Designing a minibinder against a bacterial transglycosylase SLT domain

A methionine sits on a helix of the target, a bacterial transglycosylase SLT domain-containing protein, in a site that mixes nonpolar side chains with acidic ones. Facing it is a 63-residue helical minibinder. Every complex described here is modelled, and every binding outcome is a prediction rather than a measurement.

Target sequence: MWRSLILVAGLLVGAGPVLANSTDSDPELRAELKAAARSAGSFTDRFEAEVWLVDMSQRIQDWVGDTGERMRILKLVHREATRAGLEPELVLSVIHVESLFNRFAISSAGAQGLMQVMPFWKREIGRQGDNLTRIETNLRYGTTILKHYLEREDGDLIRALARYNGSLGQTWYPERVMKAWDAHYFVDH

Starting binder: MSEEYKADLFYLAAKWYLRLKRKGADVNRVAKWFKLSPEEFEEVMKFGEENLAEEEAAEAAEE

In silico complex, binder last:
Amino acid sequence: MWRSLILVAGLLVGAGPVLANSTDSDPELRAELKAAARSAGSFTDRFEAEVWLVDMSQRIQDWVGDTGERMRILKLVHREATRAGLEPELVLSVIHVESLFNRFAISSAGAQGLMQVMPFWKREIGRQGDNLTRIETNLRYGTTILKHYLEREDGDLIRALARYNGSLGQTWYPERVMKAWDAHYFVDH
Amino acid sequence: MSEEYKADLFYLAAKWYLRLKRKGADVNRVAKWFKLSPEEFEEVMKFGEENLAEEEAAEAAEE
């Protein structure tokens, strides 16, 4: 559980107590965070980038254990969501529902990767040679597709999400995405 | 759009209104997400407070 040292000795002497905050004491995570923040052009500043990356890294670490992969997913999610005019947390919620961050997920219908993109989208908006299991490629397709449906639905997020999954006229998929958002990815902007 | 679908949307909007309110978040996000008119949003808020508040509070406490 948490090993919060509720008490710091009244006077700190040289070798202070071991803190239980695993995020602050994880040198690999800190190194990855600083590298990601330096290259995170979609953020307004590097402090904002580091705060968001720390926060979201903690939220998804049980599904993406490798720190390098986790930082790469998060940086690319933020970049591609911002490019598409989408909230990054919405995109994280779609990934949660679609693949639980398994970039190699393939459905029986052939949907692939983090956002479960159908291969016919390669003909519609991309190139037939694209590899939809690559993180950057999958996120570019998925965010572009969701943006397309939002435009088609004149900003109606519920209908756009239902279109994304092929269940327009039903609410079960939008509800699933919004529950993931509420439970895991909500931030108050 | 079927009457069942409209009822499902209304119920879902009311649940989310209460969840955001409980978090202290901007409840007007619900009106945007569901593309609700101001009148529809007022009805959603009233329905949520009058009919769902106890149940949603109990569910939140179990999380």

That methionine is the target's Met178, initially touched by the binder's Trp16, Trp33 and Phe34. Each mutant makes one change to the baseline, the best binder so far, and is compared with it.

Ala25 to Thr is expected to leave binding about as is. Either side chain, in the loop between the binder's first and second helices, rests against the target's Phe186. Threonine finds no new partner, and the starting design remains the baseline.

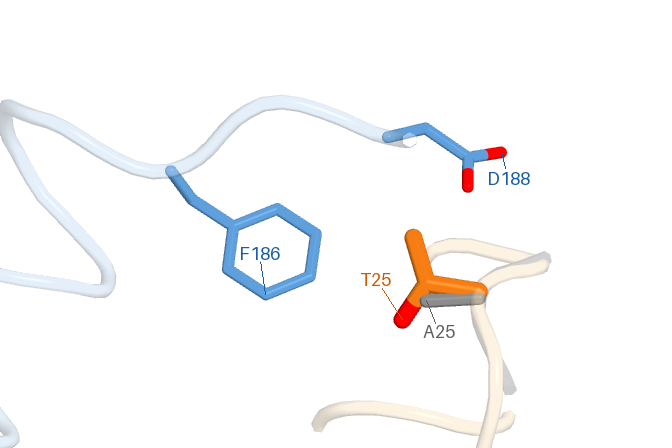
Ala25 to Thr, with the old side chain gray, the new one orange, and the target's Phe186 and Asp188 blue. Only one of the repeated predictions is pictured each time, with dashes for its possible hydrogen bonds; a bond that most other predictions lack is treated as absent in the text.

Now, when it comes to Leu12 to Phe, predicted binding gets better. From the binder's first helix, leucine touches the target's Thr171 and Glu175. Phenylalanine keeps Glu175 and trades Thr171 for Ile158, Pro174 and Met178, so the ring probably fills this largely nonpolar patch better. Binder Trp16 loses target Lys179 and binder Phe34 loses Met178, but the mutant becomes the baseline.

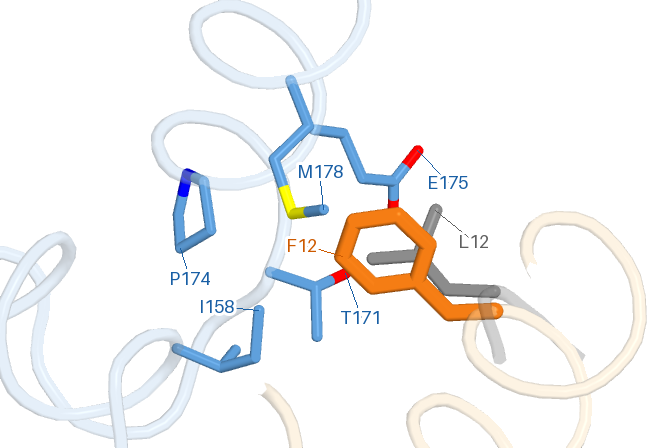
Leu12 to Phe beside target Ile158, Thr171, Pro174, Glu175 and Met178.

Lys23 to Glu: a worse binder, by prediction. This first-helix lysine forms a salt bridge with the target's Asp182 and lies against its Phe186. Glutamate holds neither, plausibly because Asp182 repels it, and binder Phe12 loses target Ile158 and Pro174. Lysine stays.

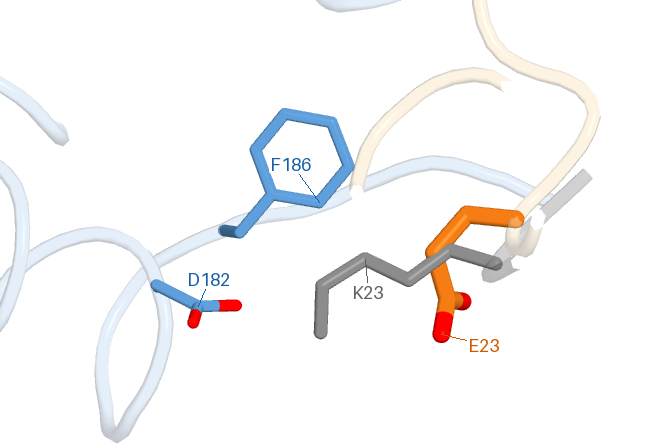
Lys23 to Glu beside target Asp182 and Phe186.

Arg29 to Trp is expected to weaken binding. Arginine, on the second helix, pairs with the target's Glu87 and touches its Phe186. Tryptophan merely leans on Glu87, while binder Leu9 loses target Thr171. The missing charge pair is the likely cost, and the change is dropped.

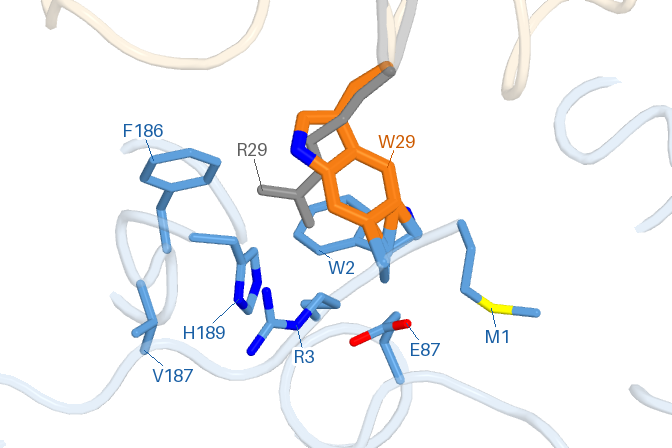
Arg29 to Trp near target residues including Glu87, Phe186, Val187 and His189.

With Ala25 to Arg, predicted binding gets far worse. In this baseline alanine touches the target's Phe186 and Asp188, and arginine keeps only Phe186 despite its positive charge. Binder Arg29 loses Phe186, and binder Phe12 swaps target Ile158 for Thr171. Such a long side chain may crowd the loop and shift the binder. Alanine stays.

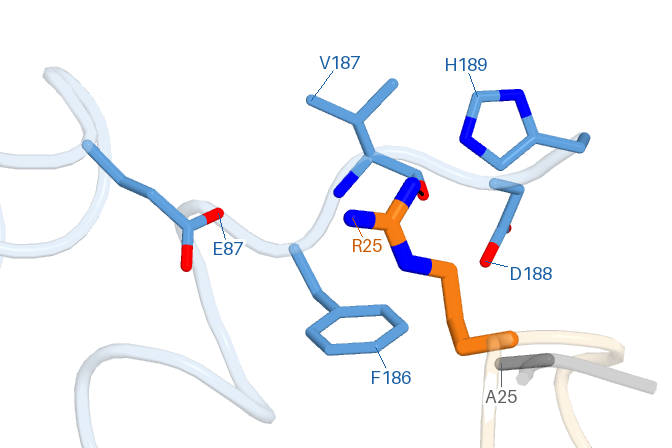
Ala25 to Arg beside target Glu87, Phe186, Val187, Asp188 and His189.

Phe12 to Tyr: a far worse predicted binder. The mutant has no reliable placement on the target, so its contacts cannot be read. The only addition is a hydroxyl, which may be costly to bury near the target's Ile158, Pro174 and Met178 without a hydrogen-bond partner. Phenylalanine stays.

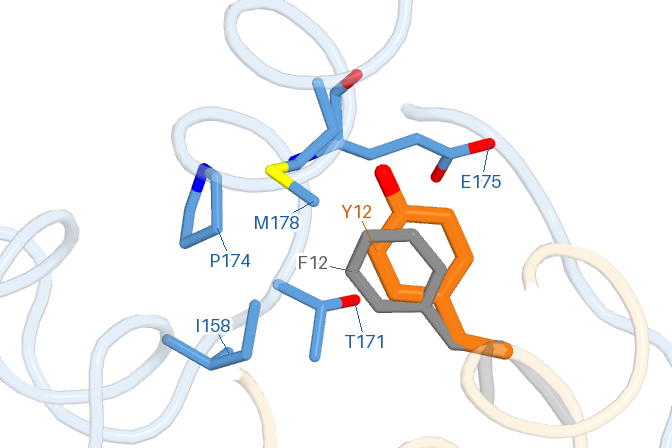
Phe12 to Tyr beside target Ile158, Thr171, Pro174, Glu175 and Met178.

Trp33 to Lys is expected to weaken binding greatly. This second-helix tryptophan nestles against the target's Leu157, Met178 and Trp181, and its backbone hydrogen-bonds to that of Leu157. With lysine, no trustworthy complex emerges, presumably because a flexible, charged chain cannot replace the broad ring. The baseline stands.

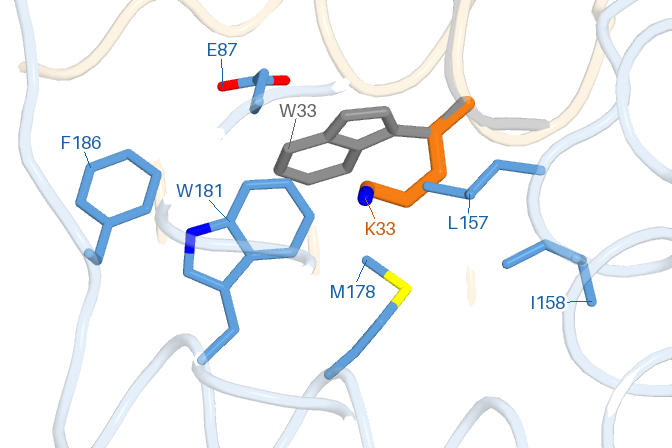
Trp33 to Lys, laid onto the baseline's pose, near target residues including Leu157, Met178 and Trp181.

Now, when it comes to Ala25 to His, modelled binding gets worse. Histidine keeps the loop's contacts with target Phe186 and Asp188, but binder Lys23 comes off Phe186. Bulk here again seems to disturb a neighbour, and the change is discarded.

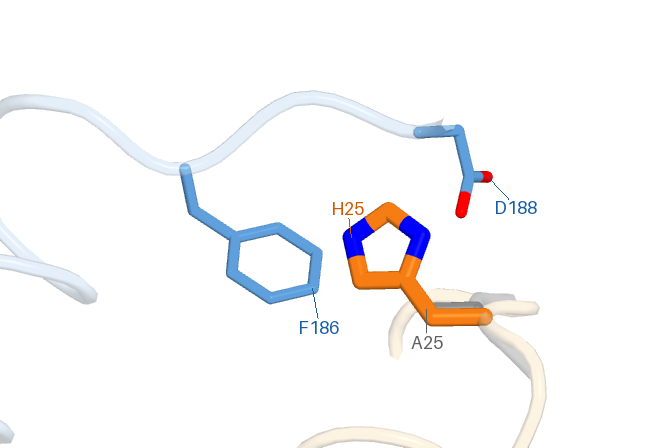
Ala25 to His beside target Phe186 and Asp188.

Tyr5 to Leu: a weaker binder in the prediction. Early in the first helix, tyrosine spans the target's Gly169, Gln170 and Thr171. Leucine reaches only Gly169, and binder Phe12 loses target Ile158. The flat ring probably steadies this end of the helix, and it is retained.

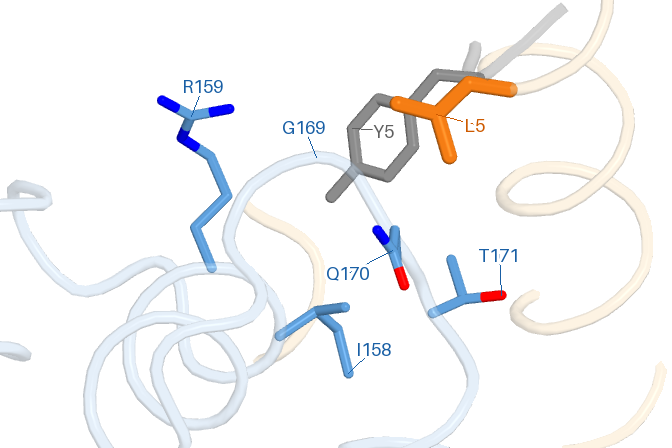
Tyr5 to Leu beside target Ile158, Arg159, Gly169, Gln170 and Thr171.

Phe12 to Trp is expected to weaken binding. Tryptophan keeps all of phenylalanine's partners and adds the target's Thr171, but binder Leu9 loses Thr171 and binder Arg19 loses its salt bridge to target Asp182. The larger ring may fit only by nudging the helix, so phenylalanine remains.

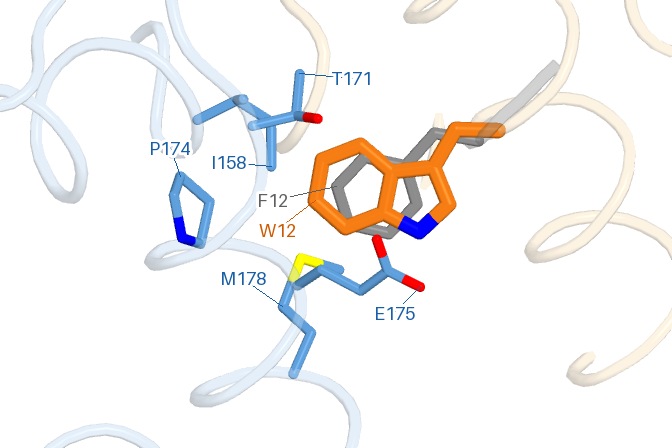
Phe12 to Trp beside target Ile158, Thr171, Pro174, Glu175 and Met178.

With Trp33 to Gly, computed binding gets far worse. The ring that meets the target's Leu157, Met178 and Trp181 is gone, and the binder cannot be placed with confidence. Glycine may also loosen the helix, but helix-friendly lysine fares badly too, which points to the missing ring. Tryptophan stays.

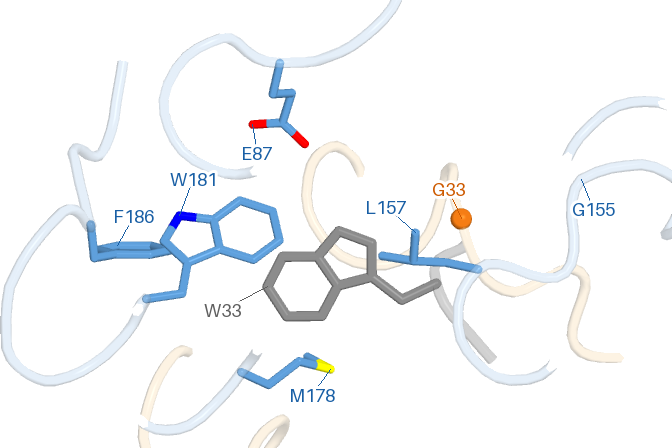
Trp33 to Gly, laid onto the baseline's pose, near target residues including Leu157, Met178 and Trp181.

Lys35 to Glu: a far worse binder, as modelled. In the loop after the second helix, lysine forms a salt bridge with the target's Asp154, hydrogen-bonds to its backbone and touches target Asp156. Glutamate yields no dependable bound arrangement, probably because those aspartates repel it. The baseline is unchanged.

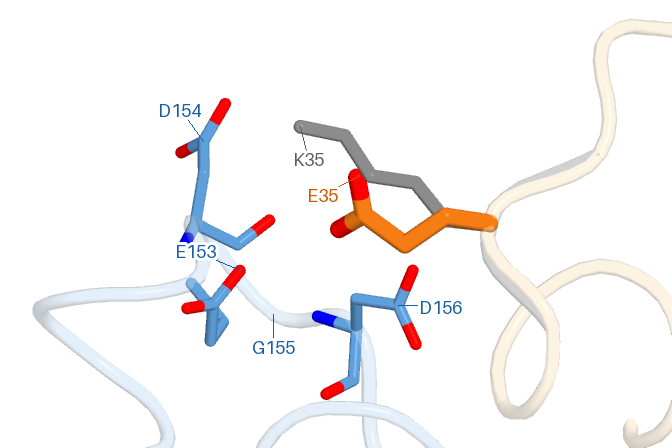
Lys35 to Glu, laid onto the baseline's pose, beside target Glu153, Asp154, Gly155 and Asp156.

Leu20 to Val is expected to leave binding roughly as is. Both side chains reach the target's Phe186 from the first helix, so the smaller one apparently suffices. Binder Lys23 gains a hydrogen bond to the backbone of target Asp182 and binder Trp33 picks up Phe186, without clear benefit. Leucine stays.

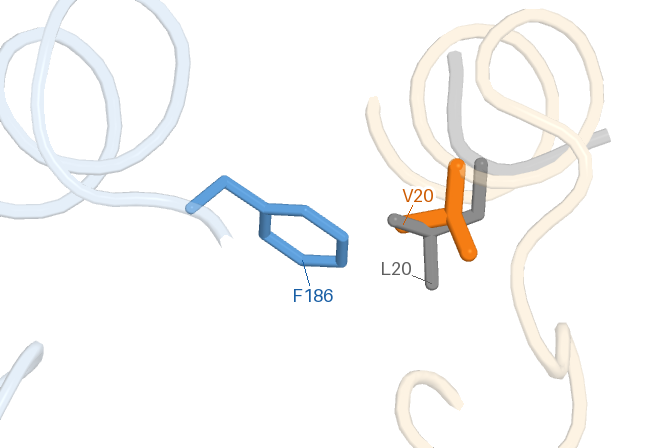
Leu20 to Val beside target Phe186.

Now, when it comes to Phe12 to Val, predicted binding gets far worse. No convincing complex forms. Valine is probably too short to span the patch from the target's Ile158 to Met178, and its branching suits helices poorly. The change is dropped.

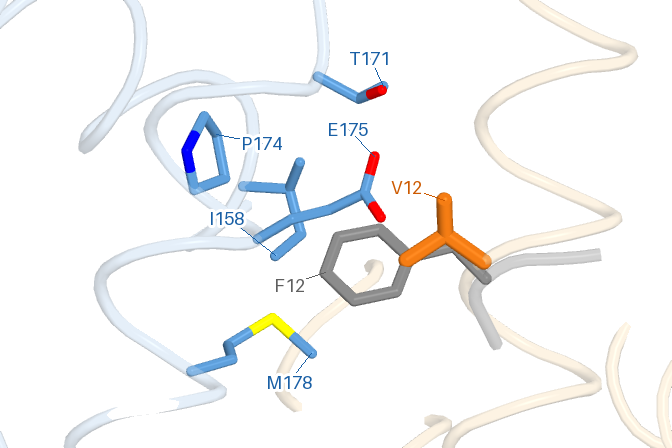
Phe12 to Val beside target Ile158, Thr171, Pro174, Glu175 and Met178.

Asp26 to Pro: a worse predicted binder. Either loop residue only grazes the target's Asp188, so local contacts do not explain the result. Farther off, binder Arg19 loses its salt bridge to target Asp182, though that need not be the cause. Aspartate stays.

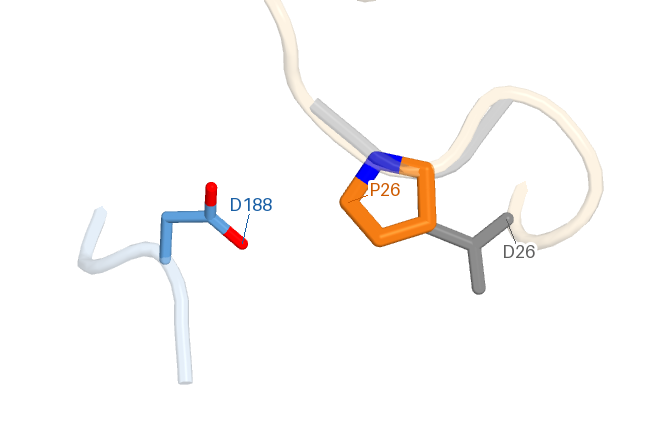
Asp26 to Pro near target Asp188, with the old binder laid onto the new pose.

Met1 to Glu is expected to leave binding about where it is. At the binder's N-terminus, methionine hardly reaches the target's Arg159, whereas glutamate forms a salt bridge with it. A charge pair at a presumably mobile chain end may be worth little, and it is not carried forward.

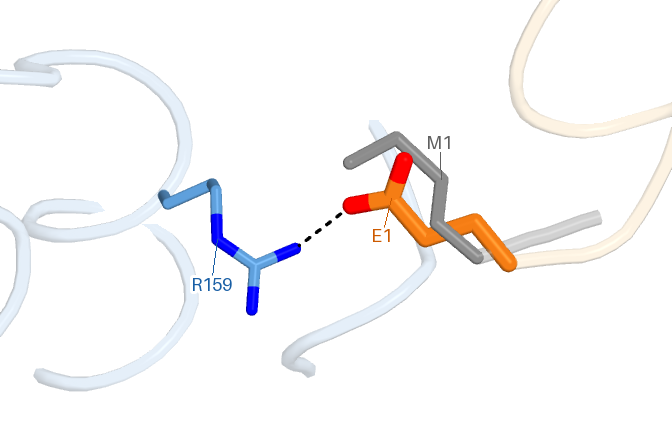
Binder Met1 to Glu beside target Arg159.

With Arg19 to Val, predicted binding gets far better. On the first helix, arginine forms a salt bridge with the target's Asp182, while valine simply sits against it. Binder Arg22 now forms a bridge there, binder Lys23 hydrogen-bonds to the Asp182 backbone, and binder Phe12 adds target Thr171. The shorter side chain may let the helix settle and its neighbours engage. This mutant becomes the baseline.

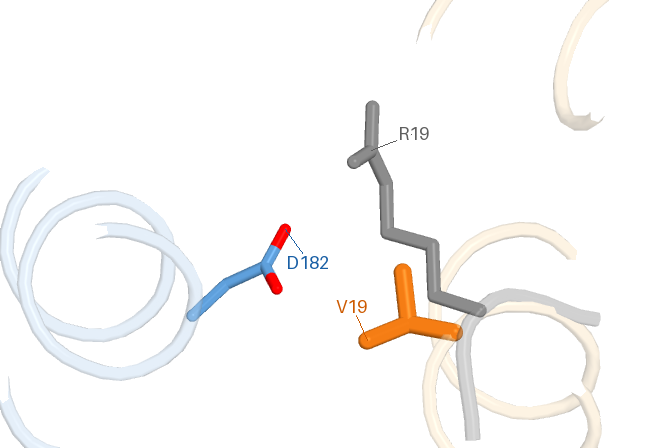
Arg19 to Val beside target Asp182.

The best design overall carries Leu12 to Phe and Arg19 to Val. It is predicted to bind far better than the start, with a confidently modelled interface.

Final binder: MSEEYKADLFYFAAKWYLVLKRKGADVNRVAKWFKLSPEEFEEVMKFGEENLAEEEAAEAAEE

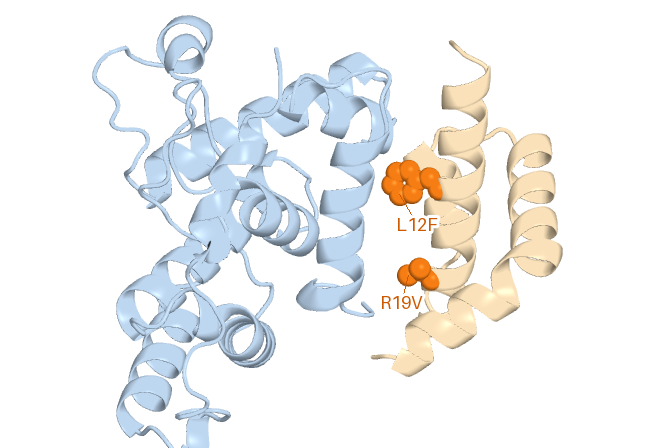
The final complex, with the target pale blue, the binder pale orange, and the changed side chains, Phe12 and Val19, as orange spheres.

The predictions favor an aromatic core around the target's Met178: tryptophan at binder position 33 and phenylalanine at 12, where smaller, larger and hydroxyl-bearing alternatives all do worse. Binder Tyr5 is preferred over leucine along target Gly169 to Thr171, while either leucine or valine at 20 serves against target Phe186.

Around that core, they favor positive side chains facing the target's acids, with binder Lys23 at Asp182, Arg29 at Glu87 and Lys35 near Asp154 and Asp156. Position 19 is the exception, doing better as a compact valine while its neighbours supply the charge. They argue against glutamate at binder positions 23 and 35, tryptophan at 29, bulky residues at 25 and proline at 26.